User: The target is a response regulator receiver domain protein from Shewanella.

Target sequence: MSNILIVDDDVDFSEALLDSLSMLLSHYQFISCGESTQVFDLIYSLPVSLVITDMVMPDVEGIEIITRLKQDCPNIPIIAMSGGGRVGGSNYLILADALGTDAIFDKPLSVLDMSRKIEELLGSS

Starting binder: QSKLERIKAKFKRLVQSIDWKNPEKDLKKFENLEKEIEEAIEEAEEEDEELESTLEFARIHIRILRREIERNKAAAAANQ

Modelled complex:
């Protein structure tokens, strides 16, 4: 079973995203996690194939998660989510390049576009 | 290579090389980078959005590393 982790402390948003992605990508198991401190426990206990994380939770915990994951689990692709106004302006490309994130989506995001990116990153062409 | 490109490359290298076991050393490196970026912004005749963004991201990592140092201090105090 290939597990995709959604990390966002906004429970209503993360559950809505999980429901929509599950409908579009029914062959994957989506797991939501609202606690940044639980992310690595999940990764080490489950076969996690991809991580979707908000950069801000409530502060910069998403950026910390991305930094640590790229060092510890470099084979797990990471999709970052941005609220636009909490991490600064339009230059998330500088941060994404430095962190090595595989994609970044601004909120409000297109779930269809995200589902296509997930399939691309997991090798479904 | 321009000063902006050198700063961005240094930021990337520092982020990718953080040693979470010894955060004090990396904190100092990011603090030095913060100063370098601040000087570059002051020397620039025009605003440079990429320099400002890189400064913000360096400051974010300073905050992350300071928080890790505080966690380590709290853990040590709890064991005494």
């Amino acid at each position: 079973m290939s597990n995709i982790l959604i990390v966002d402390d906004d429970v209503d948003f993360s559950e809505a995203l999980l429901d929509s992605l599950s409908m579009l990508l029914s062959h994957y198991q989506f797991i939501s996690c609202g606690e940044s401190t639980q992310v690595f426990d999940l990764i080490y206990s489950l076969p996690v194939s991809l991580v979707i994380t908000d950069m801000v939770m409530p502060d910069v915990e998403g950026i910390e998660i991305i930094t640590r994951l790229k060092q510890d689990c470099p084979n797990i692709p990471i999709i970052a989510m941005s609220g636009g106004g909490r991490v600064g302006g339009s230059n998330y490309l500088i941060l994404a390049d430095a962190l090595g994130t595989d994609a970044i989506f601004d909120k409000p995001l297109s779930v269809l576009d995200m589902s296509r990116k997930i399939e691309e990153l997991l090798g479904s062409s | 290579q321009s000063k902006l490109e050198r700063i961005k490359a240094k930021f990337k290298r520092l982020v990718q090389s953080i040693d979470w076991k010894n955060p004090e050393k990396d904190l100092k490196k990011f603090e030095n980078l913060e100063k370098e970026i601040e000087e570059a912004i002051e020397e620039a005749e025009e605003e440079d959005e990429e320099l400002e963004s890189t400064l913000e991201f360096a400051r974010i990592h300073i905050r992350i590393l300071r928080r890790e140092i505080e966690r380590n201090k709290a853990a040590a105090a709890a064991n005494q």

All structures and binding effects here are computed, not measured.

Is predicted binding up, down or flat after I64V+R67I?

Model: Far down, so the start remains the working design. In the binder's third helix, I64 rests against target V60, I63 and E64, while R67 forms salt bridges with target E61 and E64. The variant cannot be placed reliably on the target. Valine is shorter and isoleucine has no charge, so either change could be responsible.

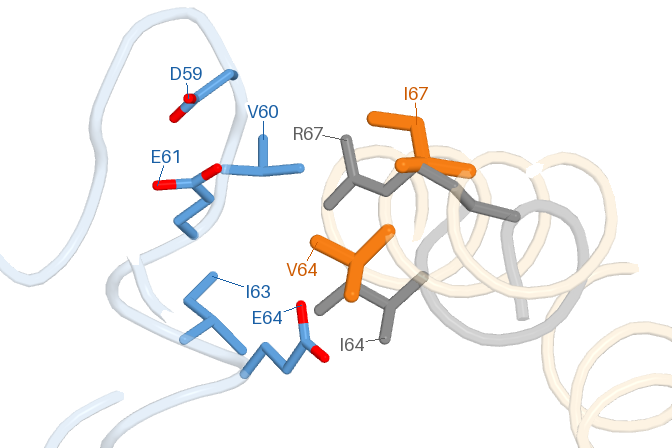
I64V+R67I near target V60, E61, I63 and E64, with old side chains gray, new ones orange and target residues blue. Here and below, any dashes link polar atoms that lie close in one sampled model; a bond that most other predictions lack is treated as absent in the text.

User: Is complex formation predicted to be favoured or disfavoured by E50D+E68Q?

Model: Favoured, and this becomes the working design. Both changes lie in helix 3, where D50 keeps the contact with target I94. Binder E68 pairs with target R68 but sits near the like-charged target E64. Glutamine hydrogen-bonds to that arginine without the repulsion, which may help, though the two changes are not separated.

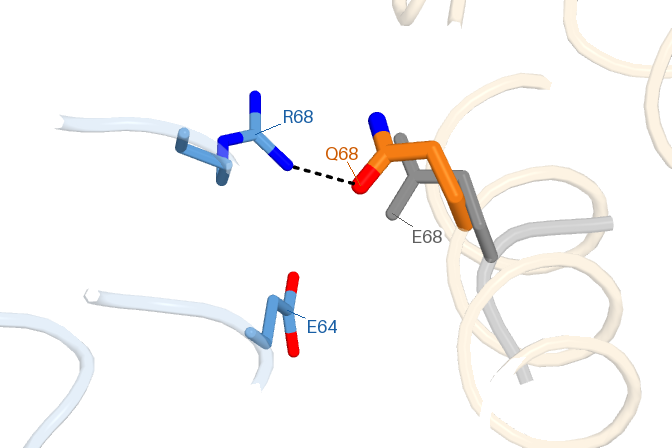
E68Q beside target E64 and R68.

User: Does F11P+S17A+I18V reduce predicted binding?

Model: Yes, severely, and it is dropped. Binder F11, in helix 1, lies against target L95 and A98. S17 only grazes target Q71, to which the backbone of loop residue I18 hydrogen-bonds. No dependable pose emerges for the variant. Proline removes an aromatic ring and tends to break helices, making it a likely but unproven cause.

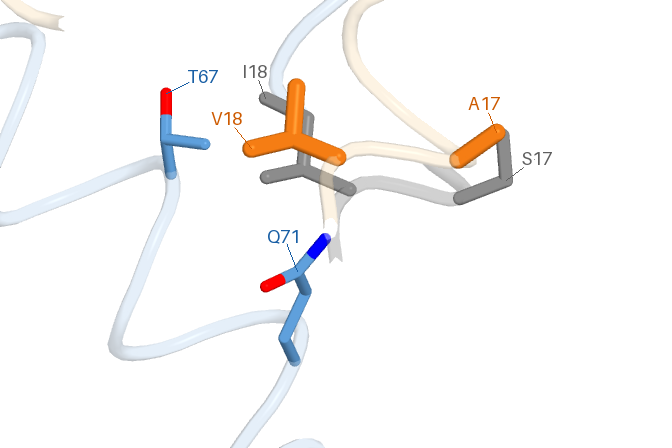
S17A and I18V near target T67 and Q71.

User: In the model, does W20F+K21E+R63H help or hurt?

Model: It helps, and all three changes join the working design. In the loop after helix 1, F20 keeps tryptophan's contacts with target T67 and R68 but loses its hydrogen bond to Q71. Position 21 has no lasting contact either way. In helix 3, H63 replaces a salt bridge to target D59 with a hydrogen bond, while binder R67 gives up target E61 and reaches the D59 backbone. Binder K12 and V15 also gain contact with target D97 and A98, respectively. No single change can be credited.

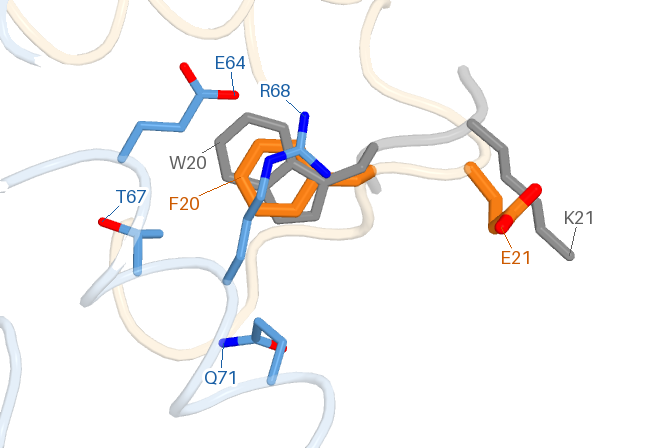
W20F and K21E with target E64, T67, R68 and Q71.

User: Say whether K12S+H63F+R67N raises predicted binding.

Model: It doesn't; it lowers it sharply and is set aside. In helix 1, S12 still touches target A98 but loses lysine's salt bridge to D97. F63 trades the hydrogen bond to target D59 for contact with V60, and N67 loses arginine's salt bridges to target D59 and E64. A few contacts appear elsewhere, but these acidic residues probably need their partners.

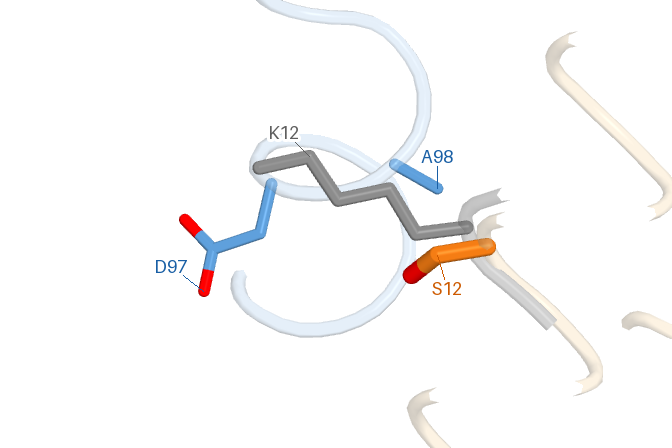
K12S beside target D97 and A98.

User: Is the Q68E+N72Q variant expected to bind more tightly than the working design?

Model: No, predicted binding is essentially unchanged, so Q68 and N72 stay. Binder E68 regains both the salt bridge to target R68 and the repulsion from target E64, which may offset each other. Position 72, further along helix 3, makes no stable contact in either form. This cautions against crediting the earlier gain to E68Q alone.

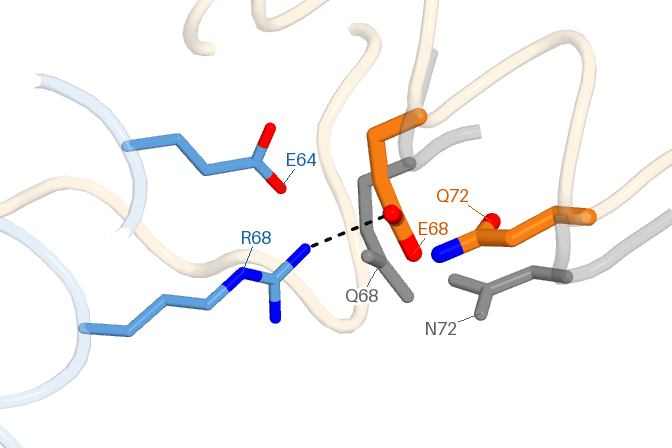
Q68E+N72Q with target E64 and R68.

User: After F20L+E56D, is computed binding up, down or flat?

Model: Down a long way, so neither change is kept. Binder F20 covers target T67 and R68, and E56 in helix 3 hydrogen-bonds to target S90. The model cannot settle on a pose for the variant. Leucine lacks the flat ring and aspartate has less reach, and either loss might matter.

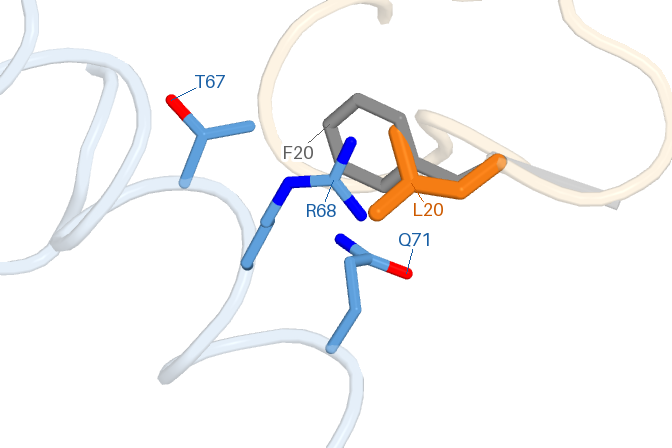
F20L, laid onto the earlier design's pose, near target T67, R68 and Q71.

User: Do the predictions favour or disfavour the complex with K12L+I18T?

Model: They strongly disfavour it, and the working design stands. L12 keeps target A98 but cannot form the salt bridge to D97. T18 makes a backbone hydrogen bond to target Q71, which I18 only brushes in the working design. Meanwhile binder F11 and V15 lose target A98, and binder K8 loses I94, suggesting that helix 1 sits less snugly. Both variants lacking K12 fare badly, though neither changes it alone.

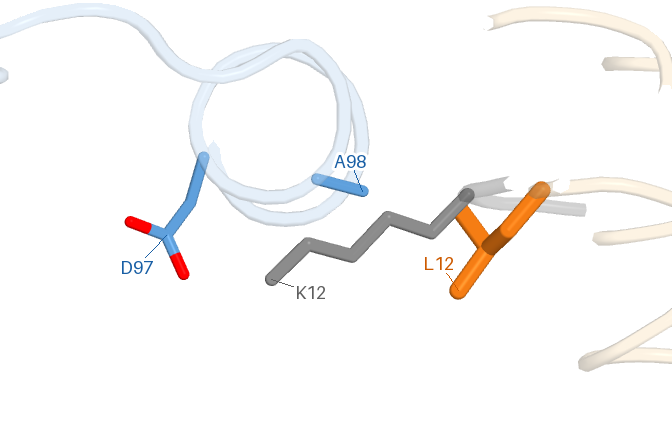
K12L next to target D97 and A98.

User: Is S53G+I60A+R71E predicted to reduce binding?

Model: Yes, by a wide margin, and it is discarded. All three changes are in helix 3. G53 loses serine's hydrogen bond to the target N91 backbone, and glycine may also loosen the helix. A60 retains target V60 but no longer reaches I63. E71 loses arginine's salt bridge to target E64 without pairing with the nearby target R68. Any of these could contribute.

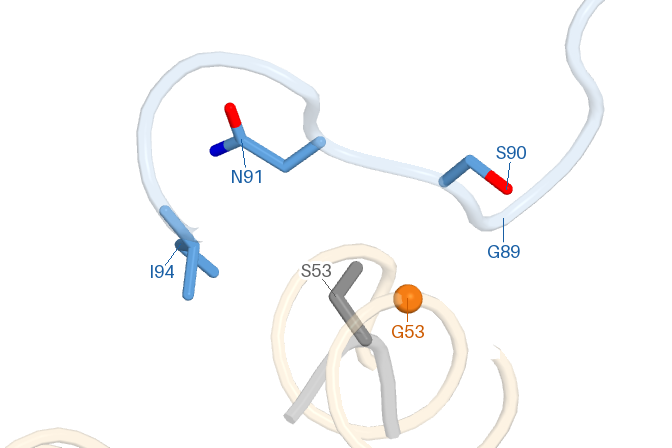
S53G near target G89, S90, N91 and I94.

User: Does I64K help or hurt predicted binding?

Model: It hurts badly, so I64 stays. The isoleucine nestles against target V60, I63 and E64, and with lysine the model finds no trustworthy pose. Although acidic target residues are close, this spot appears to need a hydrophobic side chain, probably because burying a charge against valine and isoleucine is costly.

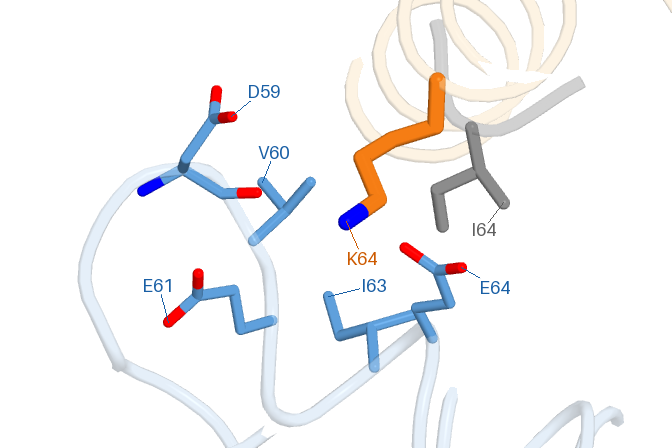
I64K, laid onto the earlier design's pose, among target D59, V60, E61, I63 and E64.

User: Does H61F raise predicted binding?

Model: It does, and it enters the working design. Binder H61, in helix 3, only skims target I63, T67, L95 and L99. Phenylalanine sits firmly against I63 and L95. Binder F11 also gains target I94, while binder Q16 loses a backbone hydrogen bond to Q71. The larger, nonpolar ring probably fills this hydrophobic patch better than histidine.

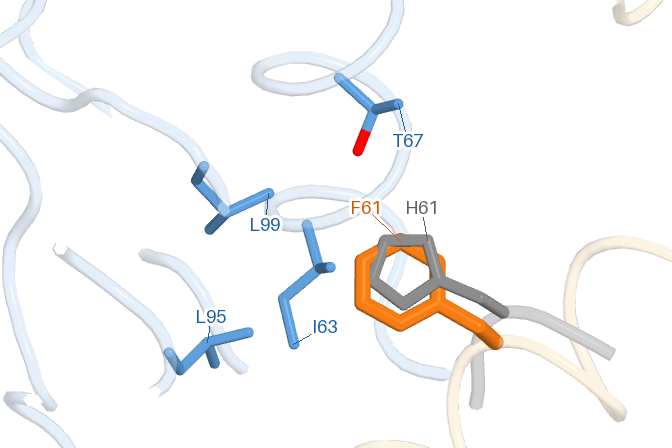
H61F with target I63, T67, L95 and L99.

User: Does the model have V15T+D50Q+H63K binding more tightly than the working design?

Model: No, predicted binding is weaker, and the changes are left behind. In helix 1, the more polar T15 keeps target A98 but loses L99. Q50 keeps target I94 but drops the hydrogen bond that D50 makes to N91. K63 forms a salt bridge to target D59 and touches V60, while binder R67 swaps target E64 for E61 and lets go of the D59 backbone. The new salt bridges apparently do not cover the losses.

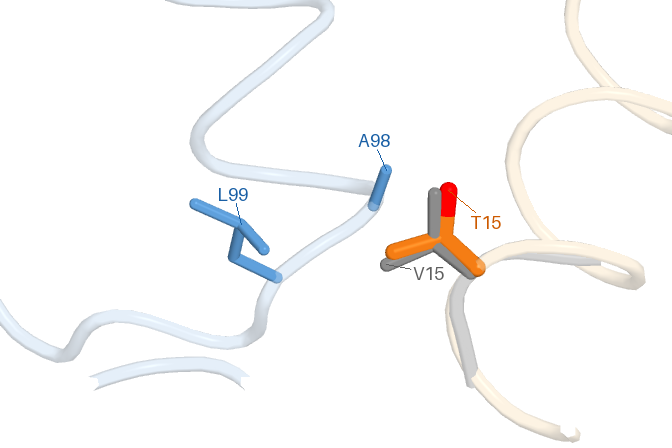
V15T beside target A98 and L99.

User: Up, down or flat: predicted binding with F20W+Q68P?

Model: Down, so F20 and Q68 remain. W20 recovers its hydrogen bond to target Q71 and adds contact with E64, but P68 loses the hydrogen bond to target R68. Binder F61 also loses target L95, and binder R71 its salt bridge to E64. Proline distorting helix 3 would fit those losses, though tryptophan's share is unknown.

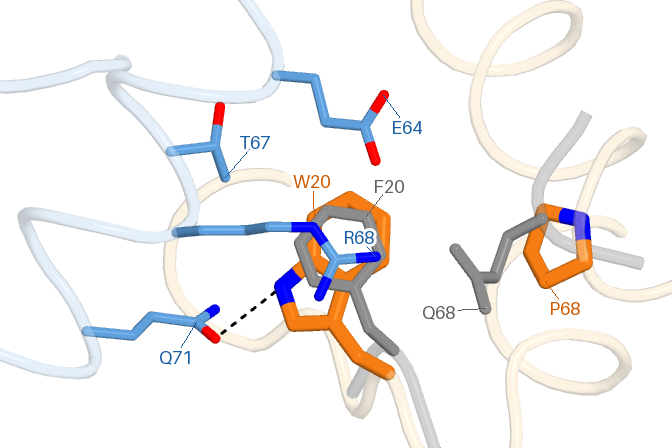
F20W+Q68P near target E64, T67, R68 and Q71.

User: Is the modelled complex favoured or disfavoured by S17G+K28R?

Model: Neither; it is about the same, and the changes are not adopted. Binder position 17 ends helix 1 and position 28 lies in helix 2. Neither holds a contact with the target before or after, which probably explains the indifference.

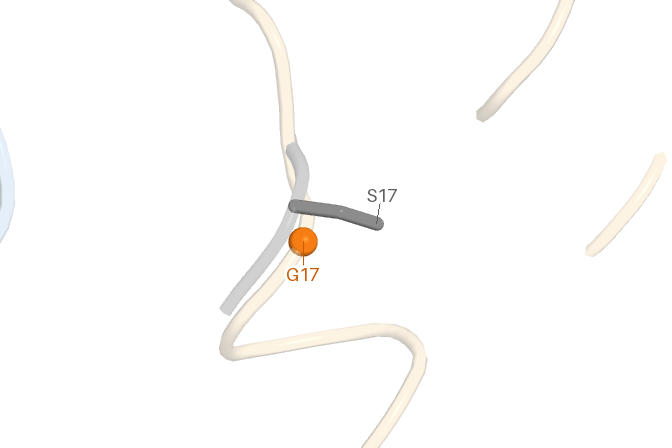
S17G, with no target residue close enough to be drawn.

User: Does A44E reduce computed binding?

Model: No, it holds about level, and the working design keeps A44. This binder loop position is off the interface, so the added charge finds no lasting partner on the target.

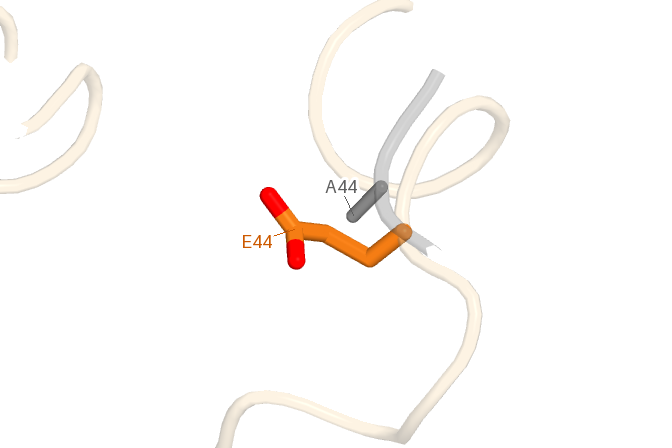
A44E, with no target residue near enough to show.

User: Is F61R expected to help or hurt?

Model: It hurts greatly in the prediction, and F61 is retained. The ring's contacts with target I63 and L95 give way to a complex the model cannot place with any certainty. Of histidine, phenylalanine and arginine here, the most hydrophobic does best and the charged one worst, as expected for a nonpolar patch.

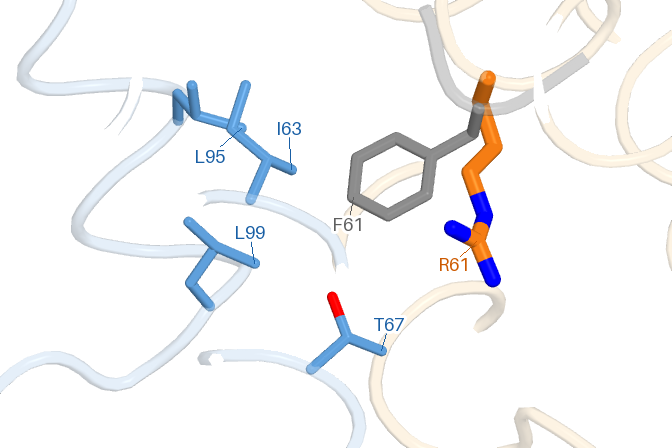
F61R, laid onto the earlier design's pose, near target I63, T67, L95 and L99.

User: Which design is best overall, and what does this target want from a binder?

Model: The best carries W20F+K21E+E50D+H61F+R63H+E68Q. It has a confidently modelled interface and is predicted to bind far better than the start.

Final binder: QSKLERIKAKFKRLVQSIDFENPEKDLKKFENLEKEIEEAIEEAEEEDEDLESTLEFARIFIHILRRQIERNKAAAAANQ

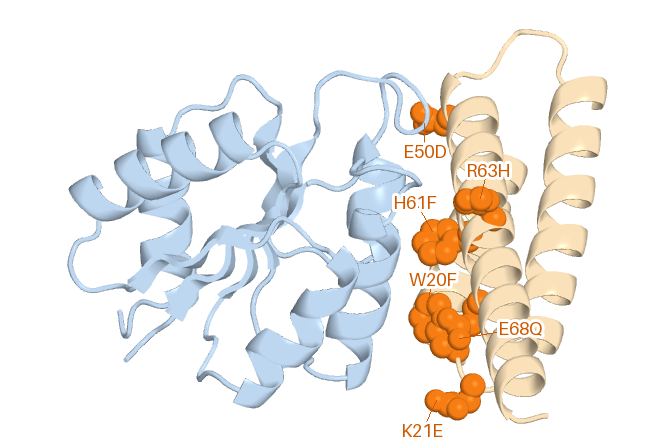
The whole final complex, with the target pale blue, the binder pale orange and side chains that differ from the start as orange spheres.

The predictions favour a hydrophobic centre supplied by helices 1 and 3. Binder F11, V15 and F57 cover the target patch of I94, L95, A98 and L99, while binder I60, F61 and I64 meet target V60, I63 and L95. The clearest evidence comes from single changes, which favour phenylalanine at 61 and isoleucine over lysine at 64.

Around that centre, they favour partners for the target's charged and polar residues, although this evidence comes from combined changes. Binder K12 pairs with target D97, R67 with D59 and E64, and R71 with E64. Binder H63, D50 and Q68 hydrogen-bond to target D59, N91 and R68, respectively, though glutamate at 68 seems to serve about as well. An aromatic ring at binder position 20 suits target T67 and R68.

The predictions argue against positive charges at binder positions 61 and 64, shrinking the hydrophobic contacts, removing the basic side chains that face target acids, and putting proline in the contacting helices. Changes away from the interface, as at 28 and 44, appear to offer little.